A tryptophan on one of the target's strands lay where the strand and the helix of a 91-residue minibinder met the target's surface. The target was a SnoaL-like domain-containing protein from Gammaproteobacteria. Every structure and outcome described here was predicted, and none came from a measurement.

Target sequence: MRVITLCFTMLLSCAVTANQYVFETWVENMTQCALKFDAEPNIHWDGKSELPISFQQVQAIFSSWAESNLVAGEAAHVTSYELASVAADGLAMNHWVFKIKYVVFENNVPSASFNRKVALNLSGQIIEADCGI

Starting binder: QKRRFRIELEFRPGDDDNEVEVVIYVAEEDDDDDDDDDDDNGVYVSFVHRFYAPPDMDPEQMGELFQDAFDAFRKFRRAYEERRERRRRRQ

Predicted complex (target, then binder):
């Protein structure tokens, strides 16, 4: 009985922590997917001044990530770049991210997969979608 | 307080195989305000810019397009905010 009580308390605590910093959710192939920050971003941009990261850098970072995360014969074709201000539980303020939607081609044939999505923060860090949460 | 907007660069099929439609969206979404009849609150500023480009536009060209669109948006937004501030000072 004491072991069960401790496990219940721990499970409740873990559930609350697991939702922290999530800024986007969606359903893909009947699976819940999310984007979340690992920690509150430390670059703060006012939405008016010059971007802290150039668009060429965004493209280069995505290309490098895609090359490492796709297998031979696959290529990513970007369908959308989006710069957006996002909010999440546990953050002290809104933060800006790039959201990148892309389709994977396999041997020059579009994959049957839906459009995939990643984000990139203003420090140049890729935020991968976590599906199955 | 929370201001939300997005700039999206989207690639769509063109009218034939030799072009791609590039669409630039700028949208400003609702902020978390207490709803009232103040016309200055909750104003949406958005525009759409569309043009056709070669289907093989390289990453550097795409970067220049995004940067140009972003710079244009900043100019419009700055001018809009300055005009709005002038109006408030008159009132």
């Amino acid at each position: 009985m004491r072991v069960i009580t401790l496990c219940f308390t721990m499970l409740l605590s873990c559930a609350v922590t697991a939702n922290q910093y999530v800024f986007e959710t969606w359903v893909e192939n009947m699976t819940q997917c999310a984007l979340k920050f690992d920690a509150e971003p430390n670059i703060h941009w006012d939405g008016k001044s010059e971007l802290p990261i150039s668009f060429q850098q965004v493209q280069a970072i995505f290309s490098s990530w895609a090359e490492s995360n796709l297998v031979a014969g696959e290529a990513a074709h970007v369908t959308s770049y989006e710069l957006a201000s996002v909010a999440a539980d546990g953050l002290a303020m809104n933060h800006w991210v790039f959201k990148i939607k892309y389709v994977v081609f396999e041997n020059n044939v579009p994959s049957a997969s839906f459009n995939r999505k990643v984000a990139l923060n203003l420090s140049g860090q890729i935020i991968e979608a976590d599906c199955g949460i | 307080q929370k201001r939300r907007f997005r700039i999206e660069l989207e690639f769509r099929p063109g009218d034939d195989d030799n072009e791609v439609e590039v669409v630039i969206y700028v949208a400003e979404e609702d902020d978390d305000d207490d709803d009232d009849d103040d016309d200055d609150n909750g104003v949406y500023v958005s525009f759409v810019h569309r043009f056709y480009a070669p289907p093989d536009m390289d990453p550097e060209q795409m970067g220049e397009l995004f940067q140009d669109a972003f710079d244009a948006f900043r100019k419009f937004r700055r001018a809009y905010e300055e005009r709005r501030e002038r109006r408030r000072r008159r009132q």

That tryptophan, Trp96, touched binder Phe5. From Phe5 to Phe11, the binder's first strand paired through its backbone with target Ser85, Leu83, Tyr81 and Thr79. The binder's helix covered the target's hydrophobic Trp45, Leu51, Phe55, Leu83 and Phe98, then ran past the target loop from Gly47 to Ser49. This design served as the first lead.

The first candidate carried R4K, at a binder strand arginine that only grazed target Ser85 and Asn94. For binding to the target, the replacement was predicted to be neutral, and it was not kept. The lysine still brushed Ser85, and binder Phe66 gained contact with target Leu83. Exchanging one long cationic side chain for another at the margin probably changed little.

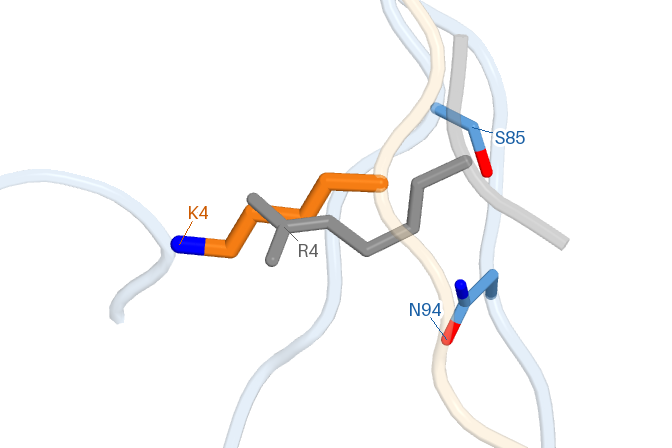
R4K beside target Ser85 and Asn94, with the old side chain in gray, the new one in orange and target residues in blue. Only one of the repeated predictions is pictured each time, with dashes for its possible hydrogen bonds; the text follows the consensus of the predictions, so the two can differ.

E64F replaced a glutamate on the binder's helix that had no lasting contact with the target. Computed scoring placed it level with the current lead, which stayed. The phenylalanine found no steady partner either, so its ring apparently added nothing useful, although binder Phe66 again reached target Leu83.

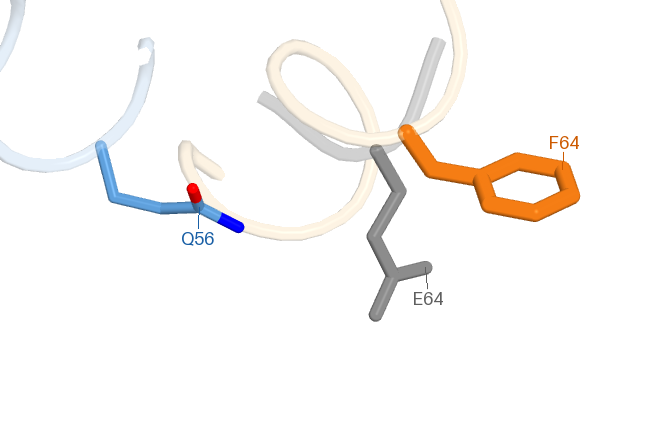
E64F shown with target Gln56.

R74N shortened a binder helix residue that hydrogen-bonded to the backbone of target Lys48 and rested on Ser49. The variant seemed, in the model, to bind about as strongly as the current lead and was set aside. Asparagine kept the hydrogen bond but lost the packing, which suggested that the Ser49 contact mattered little.

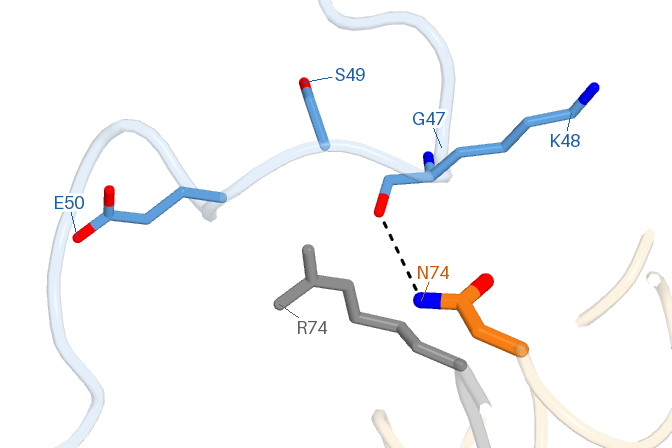
R74N beside target Gly47, Lys48, Ser49 and Glu50.

F70L changed a binder helix phenylalanine that lay against target Trp45, Leu51 and Leu83. It greatly strengthened predicted binding, and this candidate became the current lead. Leucine kept Trp45 and Leu51, while binder Phe66 took up target Leu83 and binder Phe73 settled on target Gly47 and Trp96. Binder Pro59 lost its backbone hydrogen bond to target Gln59. The smaller side chain may have let the neighboring rings seat more fully on the hydrophobic surface.

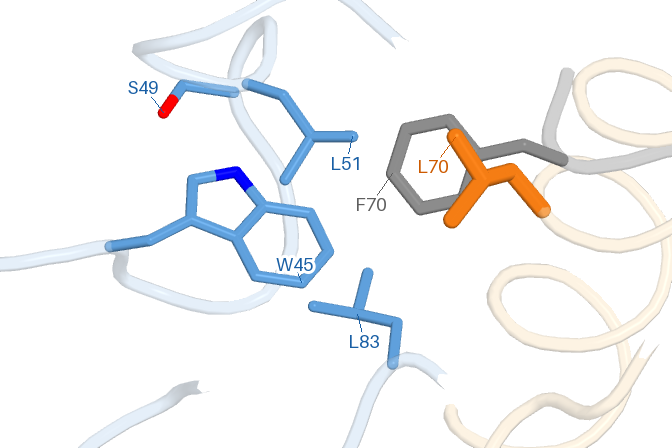
F70L among target Trp45, Ser49, Leu51 and Leu83.

R6N and E10K came together on the binder's strand, where Arg6 lay over target Glu82 and Ala84, and Glu10 skimmed target Thr79 and Ser80. The pair was predicted to be highly detrimental to binding and was dropped. Asn6 kept both contacts and added a hydrogen bond to Glu82, while Lys10 only brushed Thr79. These contacts did not explain so large a loss, and neither replacement was tested alone.

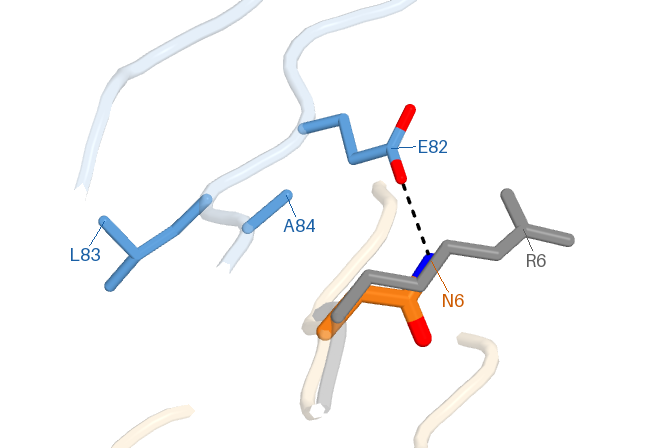
R6N beside target Glu82, Leu83 and Ala84.

I7L altered a binder strand residue that paired with the backbone of target Leu83 and pressed its side chain against Leu83 and Trp96. The prediction placed it below the current lead, so isoleucine stayed. Leucine preserved the pairing but lost both side-chain contacts. Elsewhere, binder Arg74 and Arg78 gained contacts with target Lys48, while binder Arg4 left target Ser85 and binder Phe73 left target Gly47. In this setting, the packing lost may have outweighed the gains.

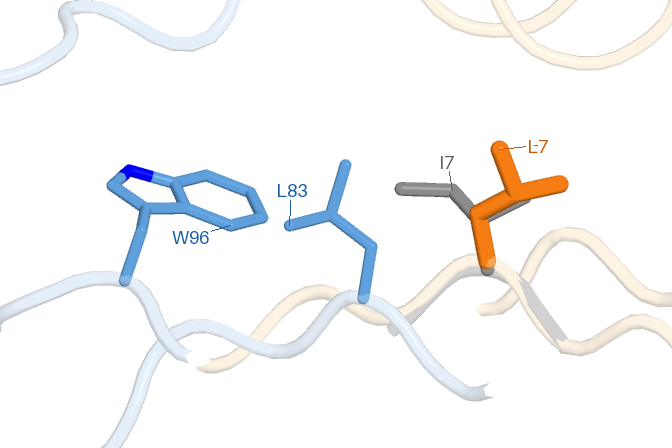
I7L with target Leu83 and Trp96.

F66M removed a ring from the binder's helix that touched target Phe55, Leu83 and Phe98. The modelled variant appeared to bind far less strongly than the current lead and was not kept. Methionine held on to Phe55 and reached target Tyr81, but gave up Leu83 and Phe98. A thin, flexible chain probably could not fill this hydrophobic patch as a broad ring did.

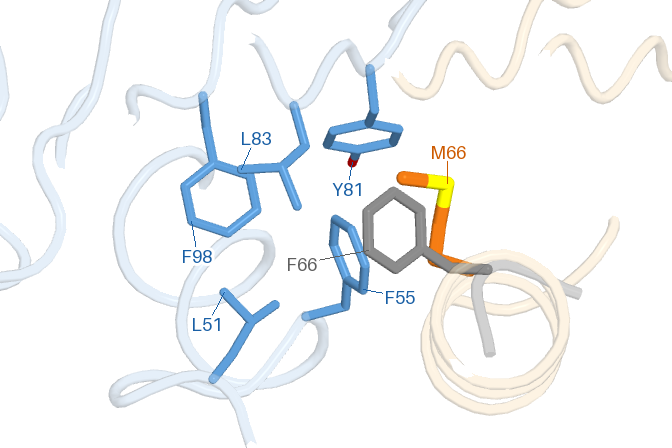
F66M among target Leu51, Phe55, Tyr81, Leu83 and Phe98.

F5Y and R6S changed neighbors on the binder's strand. In the current lead, Phe5 paired with the backbone of target Ser85, and Arg6 rested on target Glu82 and Ala84. Together the replacements strengthened predicted binding, and both were carried forward. Tyr5 kept the pairing, made a further backbone hydrogen bond to Ser85 and lay against target Trp96, while Ser6 hydrogen-bonded to Glu82. Binder Arg3 also bonded to Ser85 as Arg4 lost contact with it. The strand may have fitted more closely, but neither replacement could be credited alone.

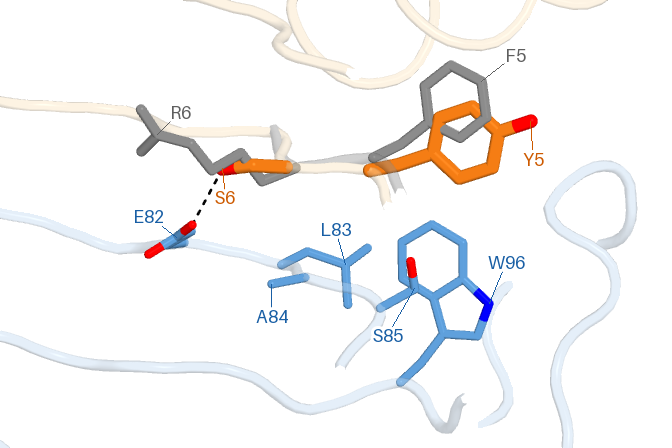
F5Y and R6S with target Glu82, Leu83, Ala84, Ser85 and Trp96.

R4F and I7F put rings on the same strand, where binder Arg4 lightly touched target Ser85, Ala87 and Asn94, and binder Ile7 sat against target Leu83 and Trp96. The computed effect on binding was detrimental, and the lead stood. Phe4 met Ala87, and Phe7 kept Leu83 but not Trp96. Binder Phe66 lost target Leu83 and binder Phe73 lost target Gly47, although binder Glu8 gained a salt bridge to target Lys101. A ring at position 7 may have crowded the helix, but its effect was not isolated.

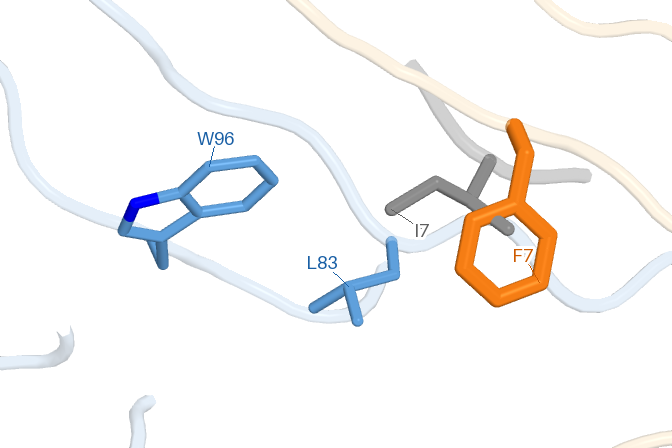
I7F with target Leu83 and Trp96.

The next candidate combined I7L with P59D. Binder Ile7 still contacted target Leu83 and Trp96, and Pro59, on the binder's helix, just reached target Gln59. Computed scoring put the pair above the current lead, and both replacements were kept. Leu7 again retained only the backbone pairing, and Asp59 hardly touched Gln59. Binder Glu8 formed a salt bridge with target Lys101, binder Met62 met target Phe55, and binder Arg77 bonded to the backbone of target Gly47, while binder Arg3 lost target Ser85 and binder Phe73 lost Gly47. Since I7L alone had fared worse, Asp59 may have helped reseat the helix, but positions 5 and 6 had also changed in the meantime.

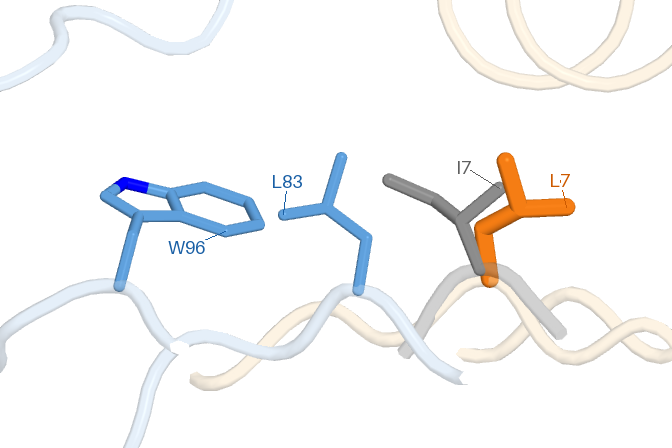
I7L beside target Leu83 and Trp96.

R3F replaced a binder loop arginine whose backbone hydrogen-bonded to target Asn94. This variant was expected to bind less strongly than the current lead and was discarded. Phenylalanine made the same bond, so the contacts offered no explanation.

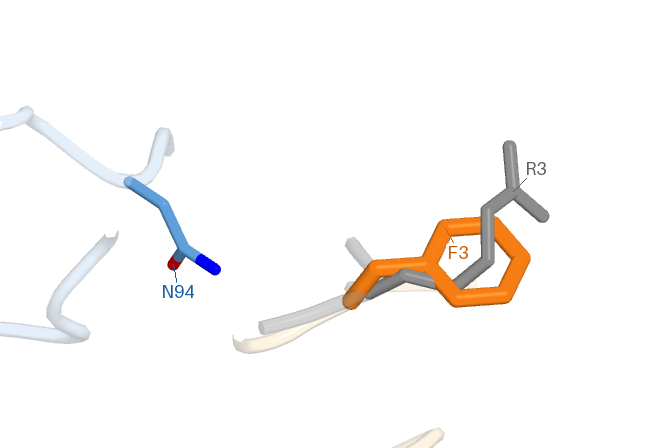
R3F beside target Asn94.

R77V changed a binder helix arginine that bonded to the backbones of target Asp46 and Gly47 and leaned on Gly47 and Lys48. It left predicted binding about unchanged, and arginine stayed. Valine kept the packing without the hydrogen bonds, and binder Glu8 lost its salt bridge. New contacts from binder Phe73 to target Trp45, and from binder Arg74 and Arg78 to target Lys48, may have compensated.

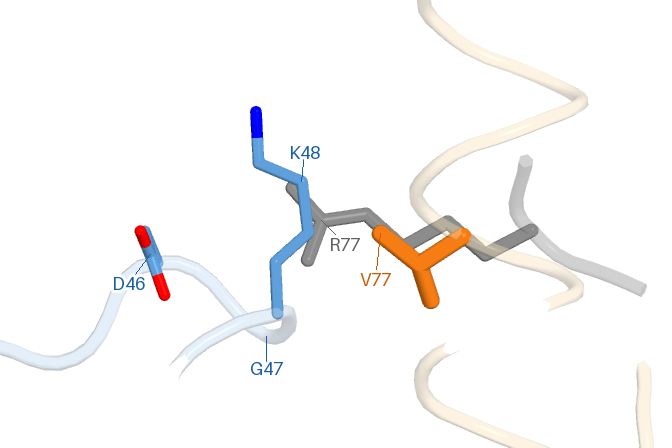
R77V with target Asp46, Gly47 and Lys48.

E81D and R89A altered binder helix residues that had no stable target contact in the current lead. For binding, the combination was predicted to be detrimental, and it was not adopted. Neither new residue engaged the target, leaving the result unexplained by contacts. Aspartate's weaker preference for helices was one possible cause.

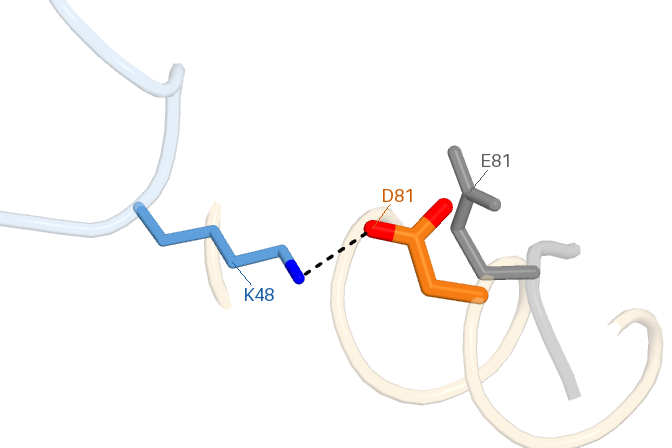
E81D shown with target Lys48.

E10D and D59L were made where binder Glu10 lay against target Ser80 and binder Asp59 grazed target Gln59. The prediction ranked this candidate far below the current lead, which was retained. Asp10 hydrogen-bonded to Ser80 and Leu59 rested on Gln59, neither of which accounted for the drop. Losing an aspartate near the start of the helix, where it is often stabilizing, could have mattered, as could shortening residue 10.

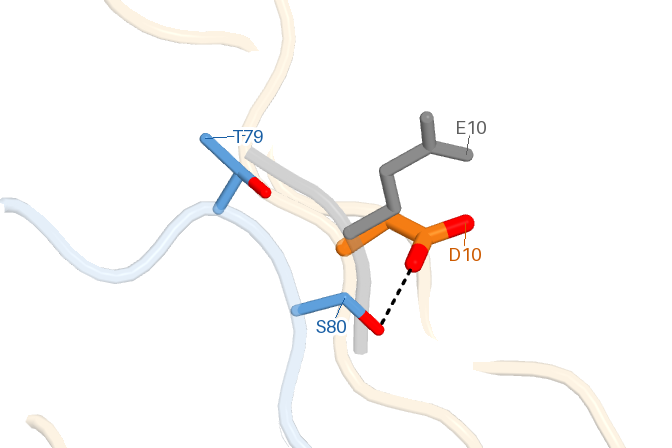
E10D beside target Thr79 and Ser80.

F66Y added a hydroxyl to the binder ring that now sat among target Leu51, Phe55 and Phe98. The variant seemed, as modelled, to bind far more weakly than the current lead, so phenylalanine stayed. Tyrosine kept Phe55 and Phe98 but lost Leu51, while binder Glu8 and Glu10 lost their respective contacts with target Lys101 and Ser80. The patch probably had no room or polar partner for a hydroxyl.

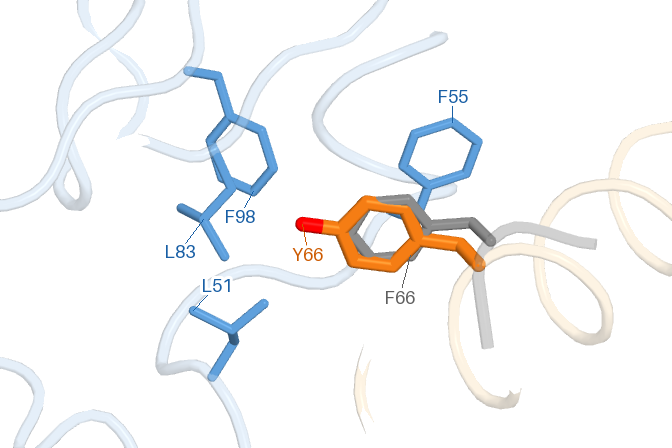
F66Y among target Leu51, Phe55, Leu83 and Phe98.

Y5I replaced the binder tyrosine that bonded through its backbone to target Ser85 and lay against Trp96. It sharply weakened predicted binding and was not kept. Isoleucine preserved the strand pairing and the Trp96 contact but lost the additional bond to Ser85. Binder Glu8 also lost its salt bridge, and binder Arg77 its bond to target Asp46. A flat ring may have positioned this end of the strand better than a branched side chain did.

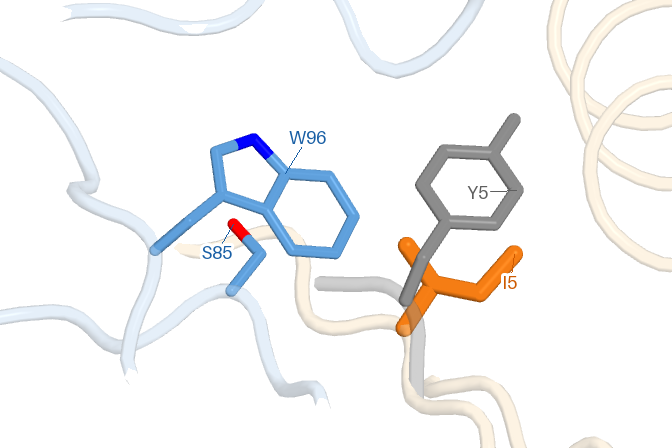
Y5I with target Ser85 and Trp96.

The best design overall was the lead established by I7L and P59D, which also carried F5Y, R6S and F70L. Its predicted binding was far better than that of the starting design, and its interface was modelled with confidence.

Final binder: QKRRYSLELEFRPGDDDNEVEVVIYVAEEDDDDDDDDDDDNGVYVSFVHRFYAPPDMDDEQMGELFQDALDAFRKFRRAYEERRERRRRRQ

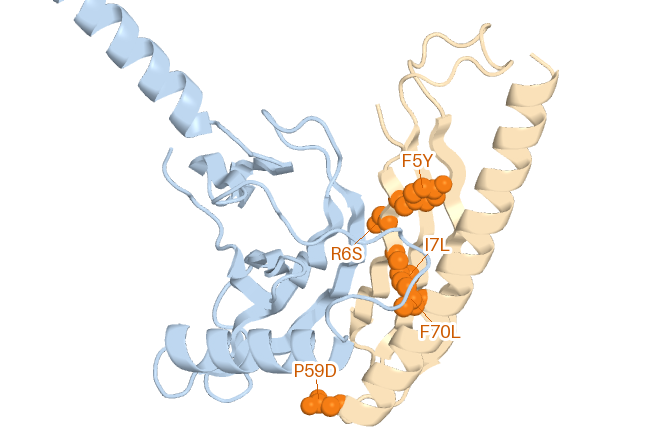
The whole final complex, with the target in pale blue, the binder in pale orange and side chains that differ from the start as orange spheres.

Taken together, the predictions favored a binder that paired a strand with target Thr79 to Ser85 and laid a helix across the adjoining hydrophobic surface. Binder positions 5, 7, 9 and 11 carried the backbone pairing. The preferred strand had an aromatic residue at 5 against target Trp96, accompanied by serine at 6 bonding to target Glu82, and glutamate at 8 reaching target Ser80 and Lys101. Position 7 suited an aliphatic side chain, though leucine came out ahead only in the company of Tyr5, Ser6 and Asp59.

On the binder's helix, the predictions favored phenylalanine at 66 against target Leu51, Phe55 and Phe98, and the smaller leucine at 70, flanked by Met62 on target Phe55 and Phe73 on target Trp96. Binder Arg74 and Arg77 bonded to the backbone of the target loop, but tolerated asparagine and valine respectively. The replacements to avoid were methionine or tyrosine at 66, isoleucine at 5 and, less severely, phenylalanine at 3. R6N with E10K, R4F with I7F, E81D with R89A, and E10D with D59L were disfavored as pairs. A new hydrogen bond or contact at the replaced residue did not by itself signal better predicted binding, which appeared to depend on how the strand and helix fitted together against the target.